Engineer: What surface does the binder cover on this target, a bacterial type II toxin-antitoxin system RelE/ParE family toxin?

The target is: MTFRVLFTKKAREMLRSISDRRIRAQIIQRVEKLAEEPEKQGKPLGSELAGYRSIRAVGQRYRIIYRVDRDEVQVLIIAVGIRRDRHRRDVYRLAQRLIQMGLLPPQNGGGQL

The starting minibinder is: SKVEEALKELIIAVDLGDGEAAIDAYIKMVKENLDKALELLKSAYQWYLDNKEAFGGEDQEDWKERTEFFKALVEIAEMQVAYRDSQ

Co-folded model of the target and the binder:
Amino acid sequence: MTFRVLFTKKAREMLRSISDRRIRAQIIQRVEKLAEEPEKQGKPLGSELAGYRSIRAVGQRYRIIYRVDRDEVQVLIIAVGIRRDRHRRDVYRLAQRLIQMGLLPPQNGGGQL
Amino acid sequence: SKVEEALKELIIAVDLGDGEAAIDAYIKMVKENLDKALELLKSAYQWYLDNKEAFGGEDQEDWKERTEFFKALVEIAEMQVAYRDSQ
């Protein structure tokens, strides 16, 4: 069974924002492979996102998020982006912002998150 | 619900590596309904714990990173609840 592969407007904008034409071409090549057995590729995203999956592209530096619609025999490309370390820096930045908004107390004794 | 939609935005942002979008989505969740946000974040964390086998081979590091990230978000939301309740 061969699936139609479509991009959302936002996913097209994300792809165009990548200035390196070689990277865009590699992402497109990877996306085209989703026409075959899209549910056997990548990894799931979470229970609230049933049918959403993620694959790696361009050596593991990029992610492509897609949704499989079996009823329409369609793969919809939702987003494209470069992968960065999320864990410690994003948690720290979140905590700082919540403190600035008054939603968390500042740490006493000079500790910083 | 608006909290559930923001959770979807959060999960997508985390997978893409968009830290600013992830922070924005978290903030939407907790400003809309902190108690519901905590409930949903715990459920998302539990999903990762229960679905380790879906992350084979090259994706093992992603599983670890995401599981630890959502655990940290649950802890932050718990701190927000404690702070709110102490006011």

Analyst: It covers a strand surface, the adjoining loops and a helical stretch near the C-terminus, where basic and hydrophobic side chains mingle. The structures and binding effects here are computed, with none measured. Each mutant is compared with the parent, the best design so far.

Engineer: Could the binder substitution Lys52Arg weaken the interaction?

Analyst: Unlikely; predicted binding stays similar. Neither side chain makes a steady target contact from this spot in helix 3. The parent keeps lysine.

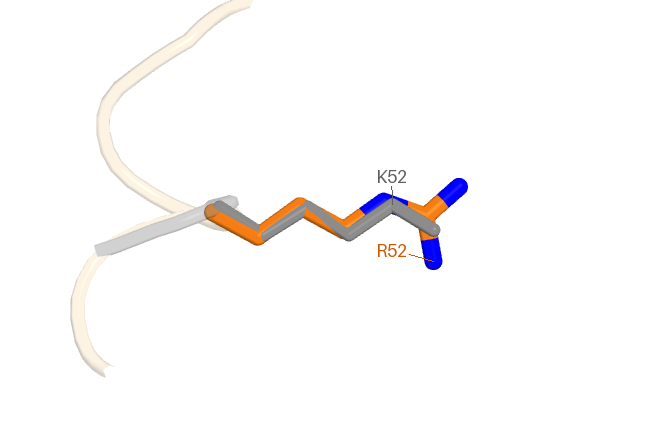
Lys52Arg, with no target residue near enough to draw; close-ups show the old side chain in gray, the new in orange and target residues in blue. Here and below, any dashes link polar atoms that lie close in one sampled model; some don't hold up in repeat predictions, and the text doesn't count them.

Engineer: Up, down or flat: what does Lys31Leu do to predicted binding?

Analyst: Flat. In helix 2, lysine grazes target Met101 and Leu103. Leucine settles against Met101, but binder Glu20 loses its salt bridge to target Arg97. The parent stays.

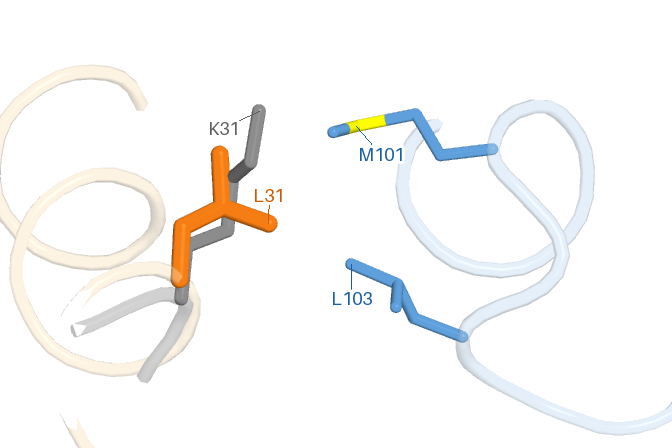
Lys31Leu with target Met101 and Leu103.

Engineer: Is the expected effect of Leu16Met on affinity positive, negative or null?

Analyst: Null. This helix 1 leucine rests against target Arg63 and Ile65. Methionine also reaches Val80 and Gly81 and makes a backbone hydrogen bond with target Arg84, to no evident benefit. Leucine remains.

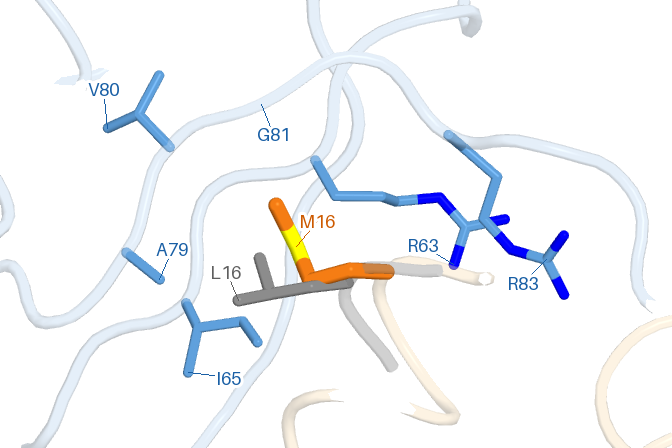
Leu16Met with target Arg63, Ile65, Val80 and Gly81.

Engineer: How does Tyr48Leu change binding?

Analyst: It boosts predicted binding, and this mutant becomes the parent. The contacts don't explain why: the helix 3 tyrosine hydrogen-bonds to the backbone of target Leu45, while leucine has no steady partner. Binder Asp59 gains a salt bridge to target Lys43, but that also appears with the neutral Lys52Arg and Leu16Met.

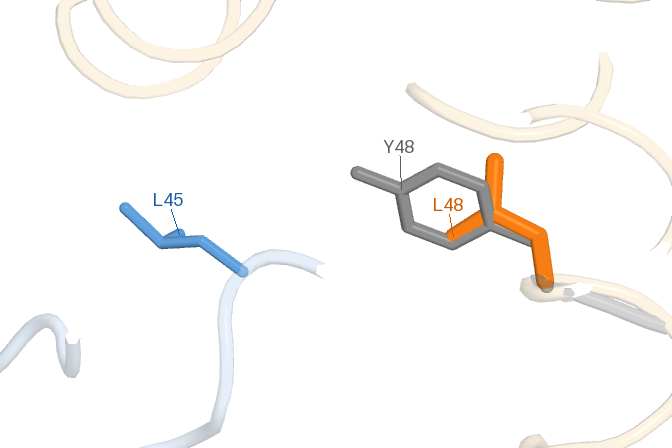
Tyr48Leu with target Leu45.

Engineer: Could Asp15Asn weaken the interaction?

Analyst: Yes, the model suggests it does. The helix 1 aspartate forms salt bridges with target Lys43 and Arg63. Asparagine preserves the packing against Leu45 and Ile65 and the hydrogen bond to Ser54, but lacks the charge for those bridges. Since the shapes are so alike, charge is probably what matters. Aspartate stays.

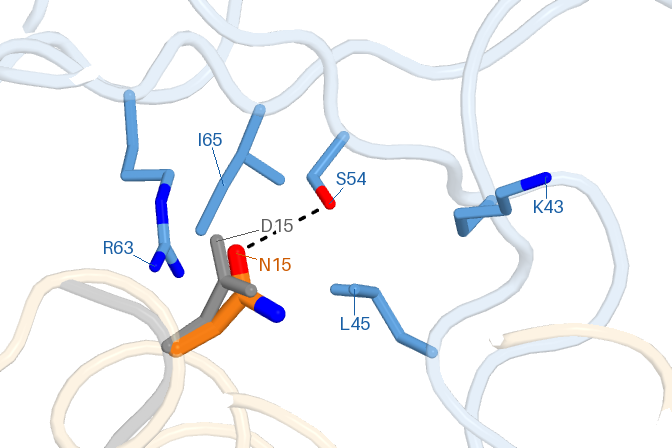
Asp15Asn with target Lys43, Leu45, Ser54, Arg63 and Ile65.

Engineer: Do Val14Leu, Ala54Gly, Glu58Pro and Glu65Ser together send binding up, down or leave it flat?

Analyst: Down, by prediction, so none is kept. Serine in helix 4 gives up the glutamate's salt bridge to target Arg83, glycine loses the alanine's packing against target Pro44, and leucine loses a faint touch on target His87. The loop proline retains the backbone hydrogen bond to target Arg56. The blame can't be assigned to any one substitution.

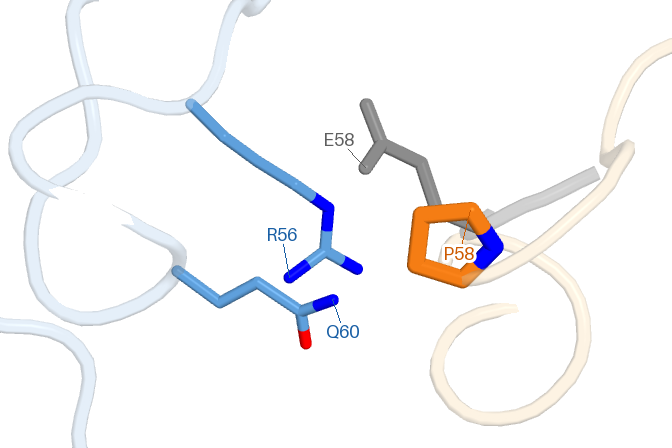
Glu58Pro with target Arg56 and Gln60.

Engineer: Is Tyr83Ser positive, negative or null for affinity?

Analyst: Null, as modelled. The helix 4 tyrosine lies across target Leu103, Leu104 and Pro105, while serine meets only Pro105. New contacts from binder Lys31 and Gln80 to target Leu103 may compensate. The parent is unchanged.

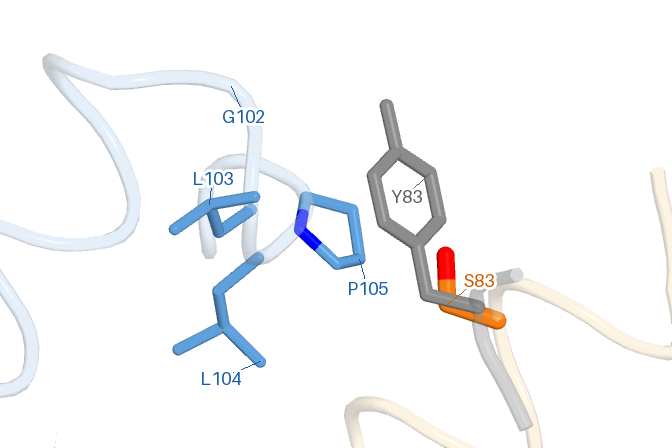
Tyr83Ser with target Leu103, Leu104 and Pro105.

Engineer: Briefly, what do Leu7Val, Ala44Gly, Leu48Tyr and Ala54Glu do together?

Analyst: They erode predicted binding and are dropped. Valine still meets target Glu48 and glutamate still meets target Pro44, but glycine and the restored tyrosine have no steady partners. Binder Asp15 also loses its salt bridge to target Lys43. That loss, undoing Tyr48Leu, or glycine loosening helix 3 could each contribute.

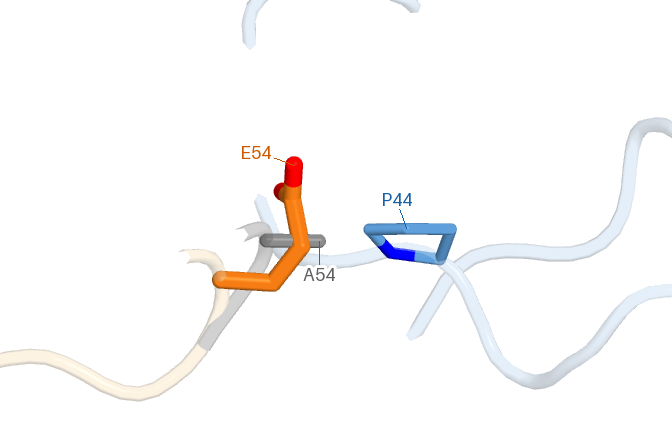
Ala54Glu with target Pro44.

Engineer: Could Asp18Pro, Glu20Ser, Tyr26Ile and Asp62Met together weaken the interaction?

Analyst: Yes, the predicted loss is large, and the parent stands. Binder Asp62 in helix 4 bridges target Lys43, Arg56, Arg63 and Arg83, whereas methionine merely leans on Arg63. Serine loses a salt bridge to target Arg97, isoleucine loses contact with target Leu98, and proline, like the aspartate before it, only brushes target Arg84. Removing an acid from that basic cluster is a plausible cause, though this mutant doesn't isolate it.

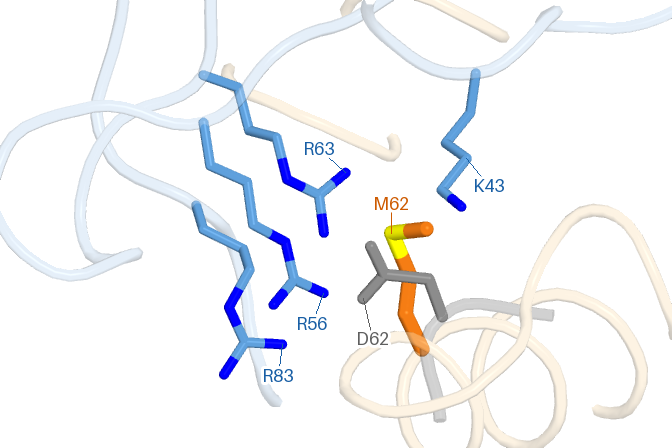
Asp62Met with target Lys43, Arg56, Arg63 and Arg83.

Engineer: Up, down or flat for Ile23Arg?

Analyst: Predicted binding is flat, so isoleucine stays. From helix 2 it contacts target Arg93, Leu94 and Arg97. Arginine gains a salt bridge to target Asp90 but brings positive charge near Arg93 and Arg97, and binder Glu20 loses its bridge to the latter. These effects may cancel.

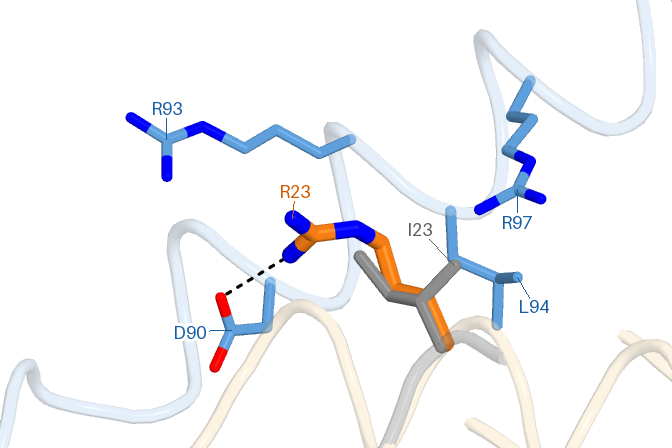
Ile23Arg with target Asp90, Arg93, Leu94 and Arg97.

Engineer: Is the combined effect of Glu4Lys, Lys31Leu, Ala44Gln and Gln80Met positive, negative or null?

Analyst: Positive in the model, and all four pass into the new parent. Lysine in helix 1 lies against target Glu48, which the glutamate didn't engage. Glutamine in helix 3 hydrogen-bonds to the backbone of target Leu45. Methionine in helix 4 adds target Leu103 to existing contacts with Leu98 and Leu104, a hydrophobic setting that should suit it. Binder Leu31 still touches target Met101. Lys31Leu was neutral alone on an earlier parent, and the others aren't separated, so the credit belongs to the set.

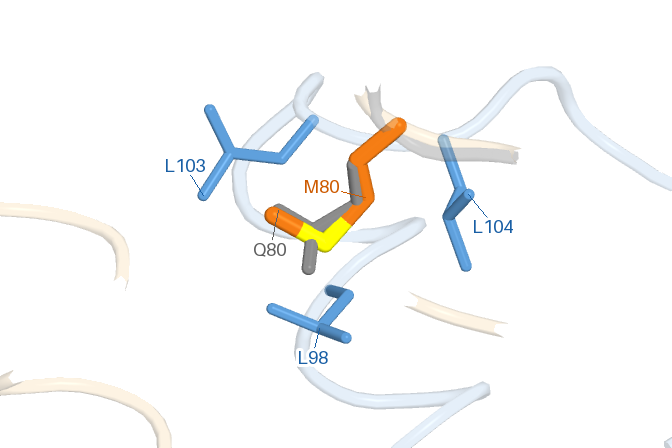
Gln80Met with target Leu98, Leu103 and Leu104.

Engineer: In short, how does Glu20Leu change binding?

Analyst: It leaves predicted binding about as is, and isn't adopted. The helix 2 glutamate bridges target Arg93 and Arg97, while leucine makes no steady contact. Those bridges seem dispensable, perhaps because water competes for them.

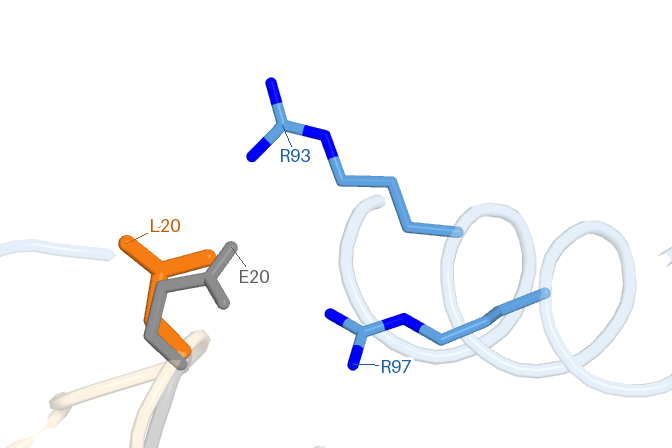
Glu20Leu with target Arg93 and Arg97.

Engineer: Could Asp59Glu weaken the interaction?

Analyst: Unlikely; it is expected to stay similar. In helix 4, either acid bridges target Lys43 and Arg56, and the longer one just adds packing against Arg56. The parent keeps aspartate.

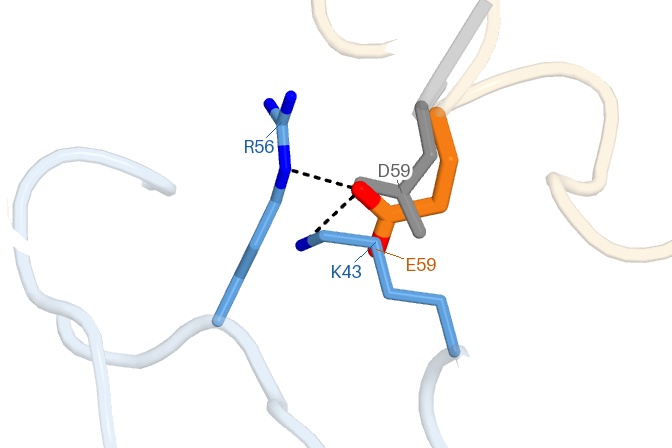
Asp59Glu with target Lys43 and Arg56.

Engineer: Does Val14Ser come out up, down or flat?

Analyst: Flat, according to the prediction. Both side chains only skim target His87 from helix 1, so there seems little to lose. Valine remains.

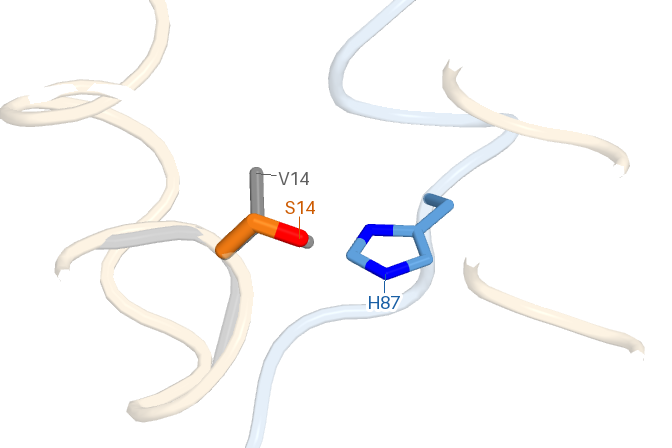
Val14Ser with target His87.

Engineer: Positive, negative or null for Leu16His?

Analyst: Negative for predicted affinity, so leucine stays. Histidine keeps the contacts with target Arg63, Ile65 and Ala79, and adds Val80, Gly81 and a backbone hydrogen bond to Arg84. Methionine made similar additions harmlessly on an earlier parent, so a rigid, polar ring may simply suit this largely nonpolar spot less well.

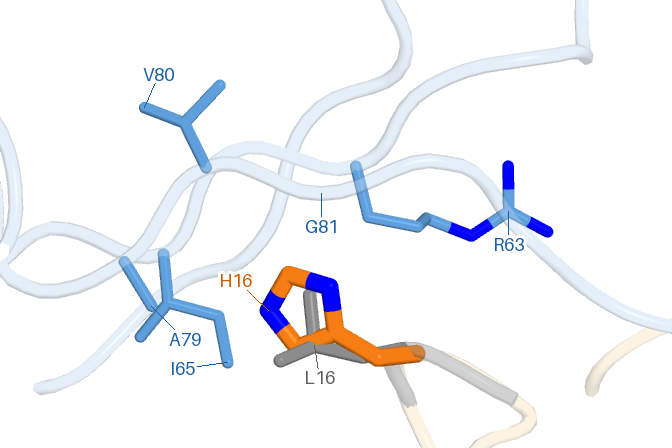
Leu16His with target Arg63, Ile65, Ala79, Val80 and Gly81.

Engineer: Put briefly, what does Tyr83Glu do?

Analyst: It leaves modelled binding much the same, and the parent is retained. Like serine, glutamate keeps target Pro105 while giving up Leu103 and Leu104. The ring's packing apparently contributes little.

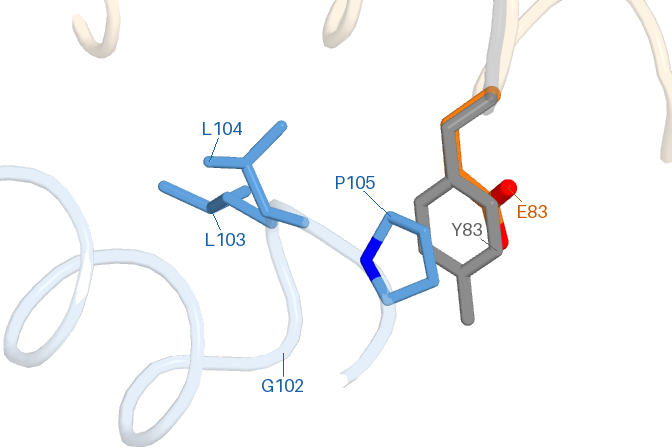
Tyr83Glu with target Leu103, Leu104 and Pro105.

Engineer: Could Arg66Asp weaken the interaction?

Analyst: Unlikely; it is predicted to strengthen it, and it is kept. The helix 4 arginine sits near the like charges of target Lys43 and Arg63. Aspartate instead forms a salt bridge with target Arg83, as binder Asp15 now does too, although binder Asp59 loses its bridge to Lys43. Trading repulsion for attraction probably explains the gain.

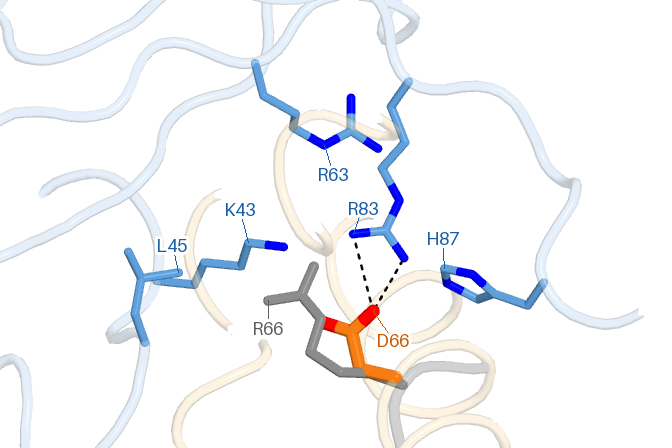
Arg66Asp with target Lys43, Arg63 and Arg83.

Engineer: Which design is best overall?

Analyst: The one carrying Glu4Lys, Lys31Leu, Ala44Gln, Tyr48Leu, Arg66Asp and Gln80Met. Its predicted binding is far better than the starting design's, and its interface is modelled with confidence.

Its sequence is: SKVKEALKELIIAVDLGDGEAAIDAYIKMVLENLDKALELLKSQYQWLLDNKEAFGGEDQEDWKEDTEFFKALVEIAEMMVAYRDSQ

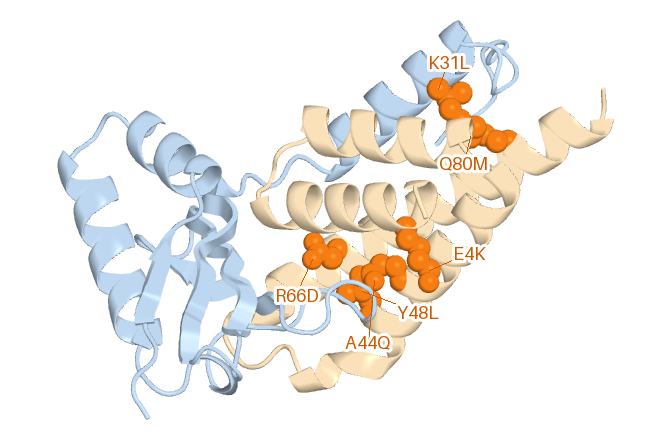
The final complex, with the target pale blue, the binder pale orange and side chains that differ from the start as orange spheres.

Engineer: What does this target want from a binder?

Analyst: The predictions favor acids facing the target's basic cluster of Lys43, Arg56, Arg63 and Arg83. Binder Asp15 and Asp66 have the clearest support, Asp62 probably matters, and position 59 accepts either acid.

They also favor leucine or methionine at binder position 16, leucine over tyrosine at 48, and Lys4, Leu31, Gln44 and Met80 as a set. Binder Ile11 and Trp47 cover the target's Leu45 loop, and Ile27 and Phe69 its helical stretch, though none of these is varied here. Binder positions 14, 20, 23, 52 and 83 tolerate the substitutions tried.

The predictions argue against neutralizing binder Asp15, a positive charge at 66, histidine at 16, and assuming that extra contacts mean tighter binding.